The target was a porin from an unclassified Aminobacter, possibly just one domain of it.

Target sequence: MVRGGVDVALGSIATGRVAVQYVNDEPGYYRAALGGSEWSVLAAVDIKATDTVAVNLVGAWYDDGPSGLVQREWEASVGLNWQPFGNNSLQIRPEITYVNNRDVDDNWGATLRFQRNF

Starting nanobody, numbered sequentially along the chain: QVKLQQSGGGLVQPGGSLRLSCAASESLSNFLFVGWYRQAPGNQRELVATISFAGAIDYADSVKGRFTISRDNAKNTVYLQMNNLEPGDTAVYYCNLLGLGKGANLVDYWGQGTQVTVSS

Predicted complex (target, then binder):
Amino acid sequence: MVRGGVDVALGSIATGRVAVQYVNDEPGYYRAALGGSEWSVLAAVDIKATDTVAVNLVGAWYDDGPSGLVQREWEASVGLNWQPFGNNSLQIRPEITYVNNRDVDDNWGATLRFQRNF
Amino acid sequence: QVKLQQSGGGLVQPGGSLRLSCAASESLSNFLFVGWYRQAPGNQRELVATISFAGAIDYADSVKGRFTISRDNAKNTVYLQMNNLEPGDTAVYYCNLLGLGKGANLVDYWGQGTQVTVSS
Repeated sequence: MVRGGVDVALGSIATGRVAVQYVNDEPGYYRAALGGSEWSVLAAVDIKATDTVAVNLVGAWYDDGPSGLVQREWEASVGLNWQPFGNNSLQIRPEITYVNNRDVDDNWGATLRFQRNF
Repeated sequence: QVKLQQSGGGLVQPGGSLRLSCAASESLSNFLFVGWYRQAPGNQRELVATISFAGAIDYADSVKGRFTISRDNAKNTVYLQMNNLEPGDTAVYYCNLLGLGKGANLVDYWGQGTQVTVSS
């Protein structure tokens, strides 16, 4: 497996991450975790939108692998982390997700999480 | 440091069902993939099922239609429902969380393992 990537500041409030990954034909668990793809591109952006709200964006693209049968082509998520008290004692995290597939129907989801740390 | 606590294994007759659980010490949405692997004696560890960060699900061919992976993000827990169990499903089952670390590094966390035994 070969992987390269970079973290970059995007102004004063955001950080971007990009990685390119190649997984050869070894039948290891990393290839299985990537759904059989050889090439993948991963990107994430973390934004401190306010003192109490952070935004997280994640995207991934996957090739169709040596089999030509990998369905997952790209996927994305948009999430917020709202900390109304300015710390991690309460976190409110809505998220929307989307999966684009090559030959089958796409999927999407939405979740809302409340996390209380004492 | 992420901690994983597995539960739910055991001995069952062929055709029976078990549900495995894996509770994480932090949010599952922090991980690119969450999943289940198994290792029978004398074999390599193999994939059973995974869910990606966006909800894409993949199964090993040998378990499709019998096993169902799911997650409860509110409880930080991933599940494996195993139906119509066969003697060939006998193995130690491991949950795995695969994260995207800094510099785009992959960061793995593994559960302690849960024995599942299918025999008459």

All structures and binding effects here came from computational prediction, and none was measured in a lab.

The first step changed the binder's phenylalanine 53 to methionine and leucine 106 to lysine. Predicted recognition of the target was poorer than with the starting design, and the variant could not be placed reliably. In CDR2, Phe53 had covered target strand residues Val58 to Ala60 and Glu75 to Ser77, while Leu106 in CDR3 lay against the target's Met1, Arg3 and Tyr30. Losing a flat ring or bringing lysine near an arginine could each have hurt.

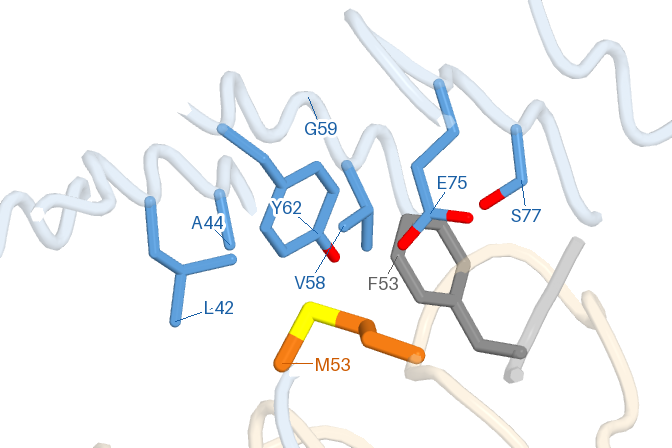
Phenylalanine 53 to methionine near target Val58, Gly59 and Glu75, with the old side chain gray, the new one orange and target residues blue. Only one of the repeated predictions is pictured each time, with dashes for its possible hydrogen bonds; the text counts only contacts that most of the models share.

Next came phenylalanine 33 to glutamine with alanine 54 to valine. This variant was predicted to bind much worse, with no dependable pose. Phe33 in CDR1 had rested against the target's Leu34, Tyr62 and Arg72, a patch that polar glutamine might cover poorly. Ala54 had touched target Glu75 and hydrogen-bonded through its backbone to target Thr97, perhaps leaving little room for a branched side chain.

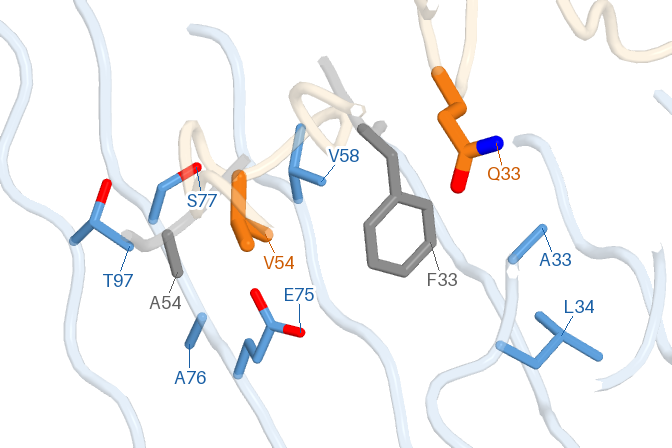
Alanine 54 to valine and phenylalanine 33 to glutamine, with target Leu34, Glu75 and Thr97.

With alanine 54 to glutamine, alanine 56 to serine and aspartate 108 to tyrosine, predicted affinity fell sharply and the placement became uncertain. Besides enlarging position 54, these replacements put a hydroxyl where Ala56 had met target Val99, and a bulky ring where Asp108 had hydrogen-bonded to target Tyr29. Any of them could have been responsible.

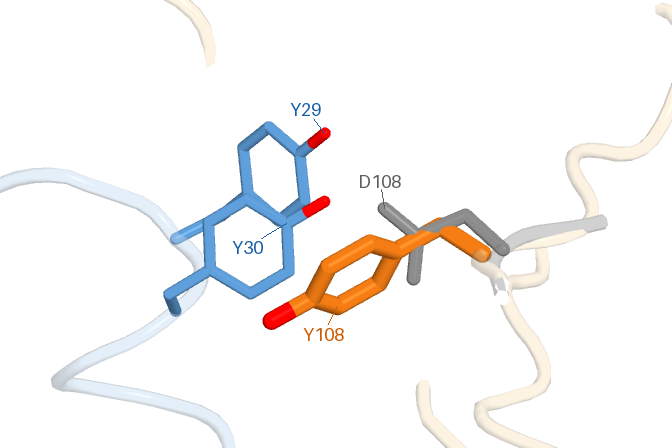
Aspartate 108 to tyrosine, overlaid on the earlier pose beside target Tyr29 and Tyr30.

The computed effect of serine 29 to glycine, leucine 32 to arginine and leucine 106 to methionine was strongly detrimental. In CDR1, Ser29 had only grazed target Glu95, and Leu32 target Leu42. No trustworthy pose emerged, but glycine may have loosened the loop, arginine may have disliked its greasy neighbor, or methionine may have fitted differently against target Arg3.

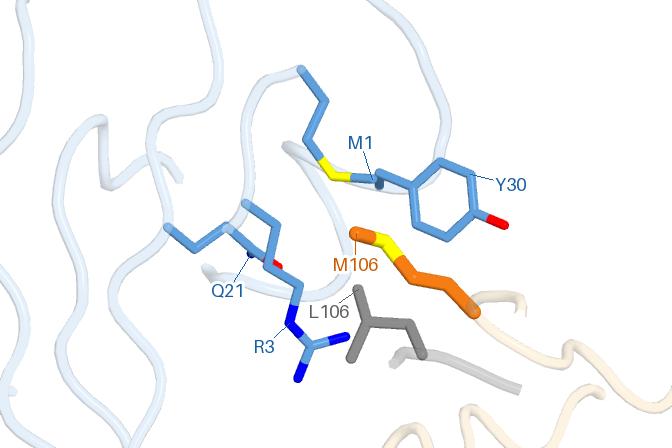
Leucine 106 to methionine, overlaid on the earlier pose near target Met1, Arg3 and Tyr30.

On to lysine 102 to glutamate with leucine 106 to aspartate, both in CDR3: the pair seemed to help predicted binding greatly and became the current lead. Position 102 went from brushing target Asp7 to brushing Gly5 and Val6, and Asp106 kept only a light touch on target Arg3.

The whole pose shifted. Binder Arg45 reached target Tyr29, Leu98 reached target Met1, and the Gly99 backbone bonded to target Arg3, while Gly103 lost its bond to target Asp7. A more negative loop may have suited the target's nearby arginines, though neither replacement was tested alone.

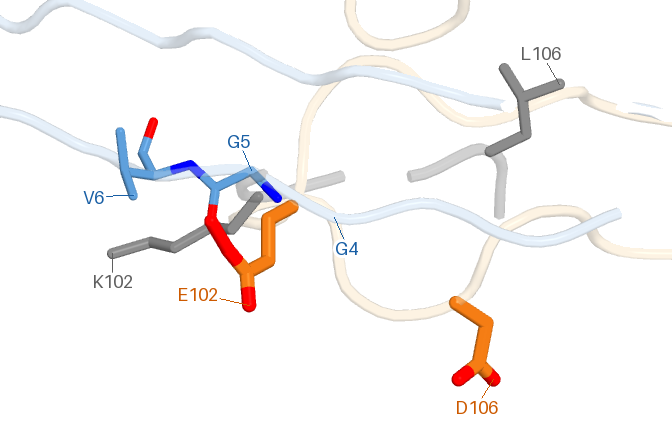
Leucine 106 to aspartate and lysine 102 to glutamate near target Gly4, Gly5 and Val6, with the old binder overlaid on the new pose.

After aspartate 58 to glutamate and leucine 100 to glycine, predicted recognition was about equal to that of the current lead, which stayed in place. The longer acid in CDR2 kept the salt bridge to target Arg72. Gly100 gave up leucine's contact with target Leu42 and Val58, but binder Ala104 gained contacts with target Arg3 and Gly5, and Leu32 with target Gln21, possibly compensating.

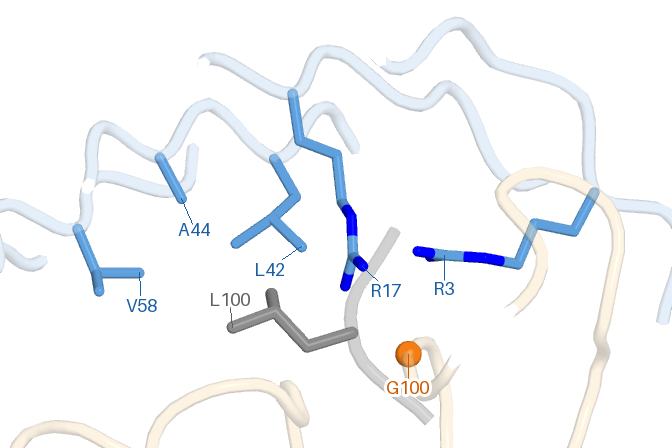
Leucine 100 to glycine, with target Arg3, Leu42 and Val58.

Here was the deal with alanine 54 to glutamine plus aspartate 108 to leucine: the variant was modelled as binding far worse, and its position was unresolved. Ala54 had nestled against target Glu75 and Thr97, so crowding was again plausible. Leucine also could not reproduce the side-chain hydrogen bonding of Asp108, whose partner in the current lead was target Tyr30.

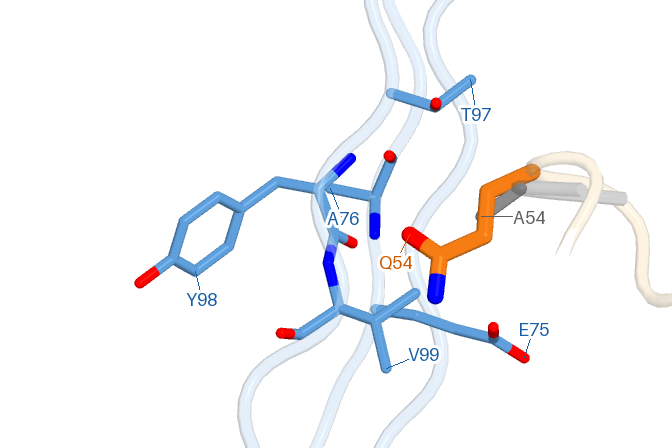
Alanine 54 to glutamine, overlaid on the earlier pose among target Glu75, Thr97 and Val99.

When the binder carried leucine 32 to valine, phenylalanine 33 to tyrosine and alanine 54 to glutamate, expected affinity dropped steeply and no convincing complex formed. Valine shortened a side chain that had reached target Leu42, and tyrosine added a hydroxyl to a ring lying against target Ala33, Leu34 and Arg72. Glu54 would have brought both bulk and like charge toward target Glu75.

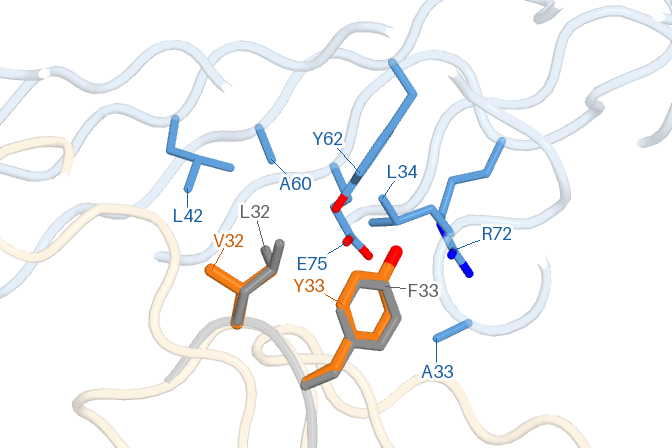
Phenylalanine 33 to tyrosine and leucine 32 to valine, overlaid on the earlier pose near target Leu34, Leu42 and Arg72.

The predicted effect of leucine 32 to isoleucine with phenylalanine 53 to leucine was very unfavorable, again without a reliable pose. Both replacements stayed hydrophobic, so shape probably mattered. The small target residues Gly59, Ala60 and Ala76 under Phe53 suggested a shallow surface suited to a flat ring, which would also fit the methionine result. Still, isoleucine could have disturbed the contact with target Leu42.

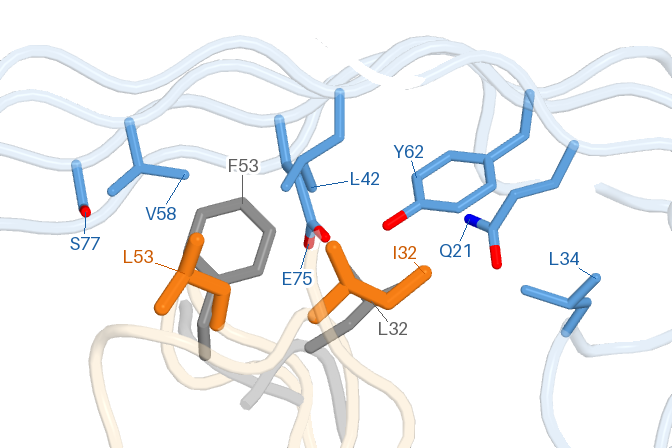
Phenylalanine 53 to leucine and leucine 32 to isoleucine, with target Leu42, Val58 and Glu75.

Then came serine 29 to aspartate, valine 34 to leucine and alanine 104 to glycine, which seemed to help computed binding and were carried forward as the current lead. Ser29 had lacked a steady partner, whereas Asp29 formed salt bridges with target Arg93 and Arg113. That was the most obvious explanation, although not an isolated one.

Position 34 stayed off the target, while Gly104, unlike the alanine, skimmed the target strand from Arg3 to Asp7. Binder Phe33 took over the contact with target Leu42 from Leu32, and framework Asn73 met target Arg113.

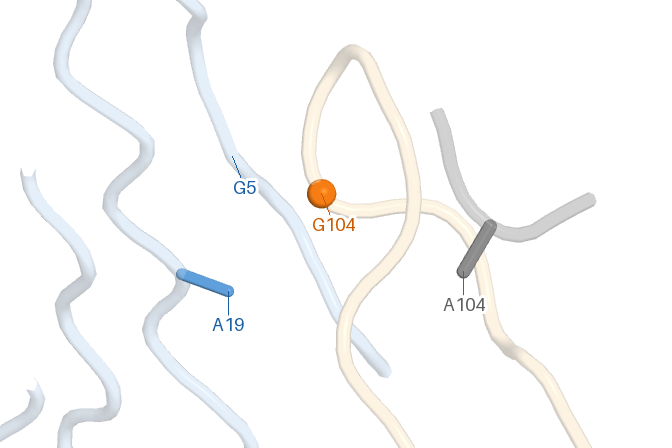
Alanine 104 to glycine beside target Gly5 and Ala19, with the old binder overlaid on the new pose.

With aspartate 106 to leucine and valine 107 to aspartate, predicted recognition improved, making this the current lead. Asp106 had by now formed a salt bridge with target Arg3. The restored leucine instead lay against target Arg3, Ala19 and Leu42 and bonded to Arg3 through its backbone, while binder Asp108 took up the salt bridge. Gly103 also gained a backbone-to-backbone bond with target Val6.

Val107 had only grazed target Arg3, and Asp107 had no steady contact. It may have preserved the loop's negative charge while freeing position 106 for hydrophobic contact.

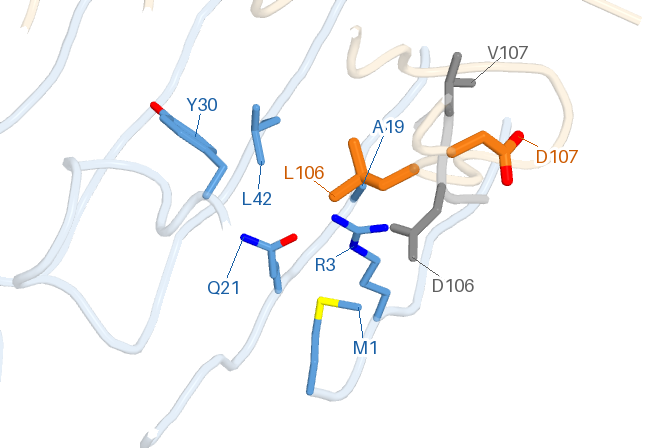
Aspartate 106 to leucine and valine 107 to aspartate, with target Arg3, Ala19 and Leu42.

The variant with aspartate 29 to glutamate and glutamate 102 to lysine was predicted to bind much worse. The contacts hardly explained it: Glu29 kept the bridges to target Arg93 and Arg113, and Lys102 brushed target Asp7 and Arg17 just as glutamate had. Binder Leu32 did lose target Val58. A preference for negative charge in CDR3 would fit both this step and the earlier opposite replacement at 102, but remained an inference.

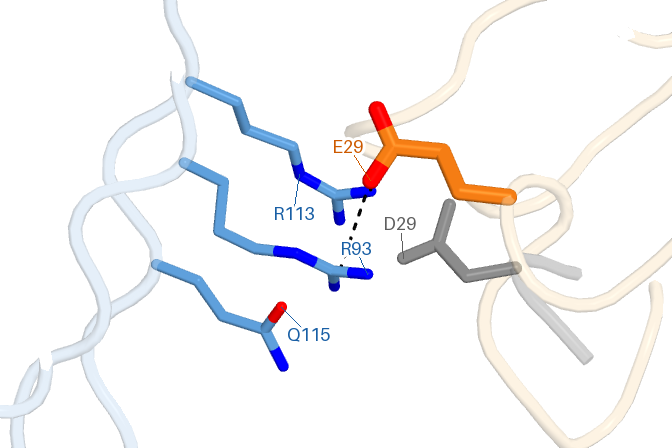
Aspartate 29 to glutamate, with target Arg93, Arg113 and Gln115.

Given leucine 32 to proline, glycine 101 to glutamate and aspartate 107 to valine, modelled affinity held about steady, and the current lead was kept. Position 32 traded target Val58 for Leu42, which binder Leu106 stopped touching. Glu101 and Val107 made only glancing contacts, and Glu102 came close to the like-charged target Asp7. The loop's net charge was unchanged, perhaps one reason so little happened.

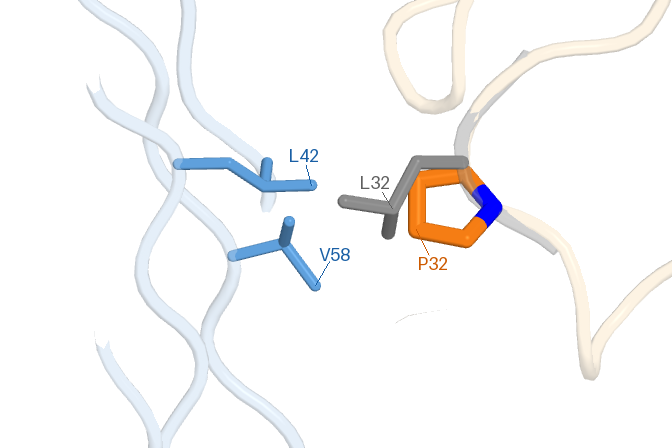
Leucine 32 to proline, with target Leu42 and Val58.

The effect of alanine 56 to asparagine with leucine 106 to glutamine was computed to be severely detrimental. Asn56 left target Val99 for Arg72, and binder Asp58 lost its salt bridge to that arginine. Gln106 abandoned target Arg3, Ala19 and Leu42 for Met1 and a hydrogen bond to Tyr30. The Gly103 bond to target Val6 and the Asp108 bridge to target Arg3 vanished too, and new backbone bonds to Arg3 apparently could not make up for them.

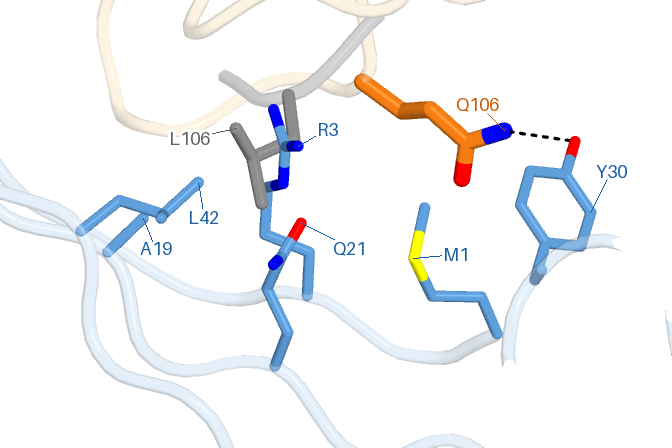
Leucine 106 to glutamine, with target Met1, Arg3, Ala19, Tyr30 and Leu42.

A quick pass on isoleucine 57 to valine, glutamate 102 to tyrosine and aspartate 108 to tyrosine: they seemed to hurt predicted binding badly, leaving no credible pose. Ile57 had only skirted target Arg72. The tyrosines were likelier culprits, since they stripped negative charge from CDR3 and removed the acid that had paired with target Arg3.

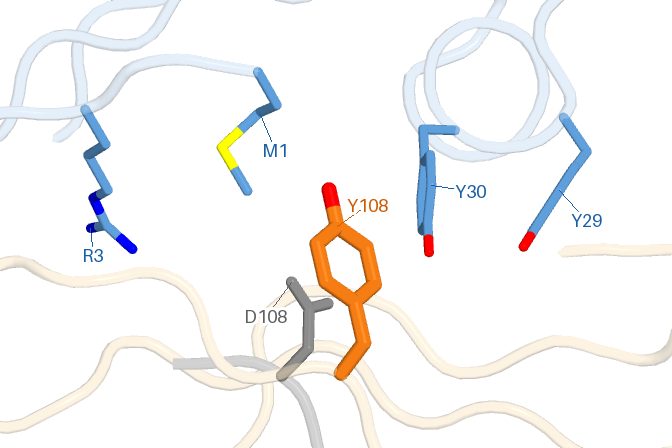
Aspartate 108 to tyrosine, with target Arg3, Tyr29 and Tyr30.

With leucine 98 to aspartate, leucine 100 to methionine and leucine 106 to phenylalanine, predicted recognition was far poorer and the binder's placement doubtful. Leu98 had been at the fringe of target Arg3, Leu100 against target Arg17 and Ala43, and Leu106 against target Arg3, Ala19 and Leu42. Adding an acid was evidently not enough, and the replacements may have spoiled the loop's shape or fit.

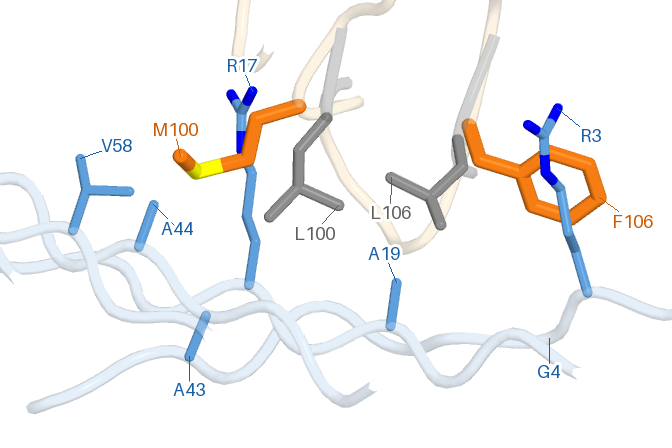
Leucine 106 to phenylalanine and leucine 100 to methionine, overlaid on the earlier pose near target Arg3, Arg17, Ala19 and Ala43.

For phenylalanine 33 to leucine with leucine 106 to threonine, the prediction was weaker binding. Position 33 slipped from target Leu42 to Ala33, and Thr106 made no lasting contact. Binder Leu32 and Leu100 also lost their partners, though Leu98 gained target Met1 and Arg3. The smaller side chains probably left the patch around target Leu42 less well covered.

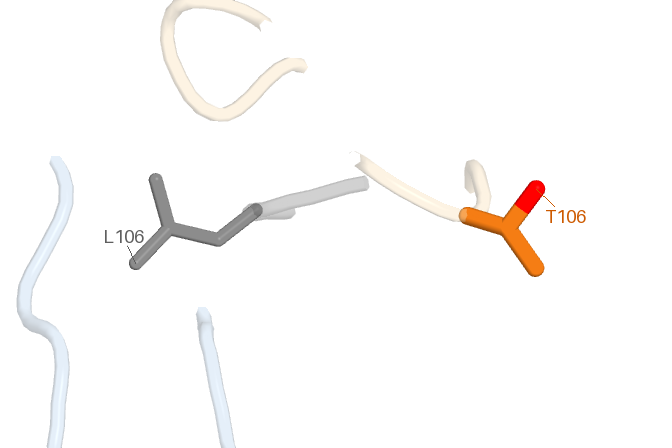
Leucine 106 to threonine, with the old binder overlaid on the new pose and no target residue close enough to draw.

The best design overall was the one from the step that restored Leu106. It differed from the start by Asp29, Leu34, Glu102, Gly104 and Asp107, and was predicted to bind far better, with a confidently modelled interface.

Final sequence: QVKLQQSGGGLVQPGGSLRLSCAASESLDNFLFLGWYRQAPGNQRELVATISFAGAIDYADSVKGRFTISRDNAKNTVYLQMNNLEPGDTAVYYCNLLGLGEGGNLDDYWGQGTQVTVSS

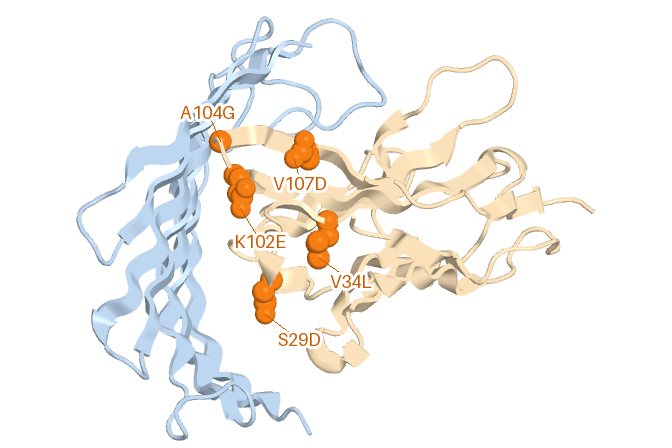
The final complex, with the target pale blue, the binder pale orange and side chains that differ from the start as orange spheres.

For this target, the predictions favored acids facing its arginines: binder Asp29 at Arg93 and Arg113, Asp58 or glutamate at Arg72, and Asp108 at Arg3, within a negatively charged CDR3. They favored flat Phe53 over the target strands around Gly59 and Ala76, with small Ala54 and Ala56 against target Thr97 and Val99, and Ser52 bonding to target Glu75. Binder Phe33 and Leu106 covered target Leu42, Gly103 paired with the backbone of target Val6, and framework Tyr37 and Trp110 met target Tyr29.

The predictions disfavored variants that enlarged position 54, gave up phenylalanine at 33 or 53, removed the acid at 108 or returned lysine to 102. At 106, only leucine and aspartate appeared in improved designs. Since replacements always came in groups, these preferences were patterns across steps, and none was established for a single residue alone.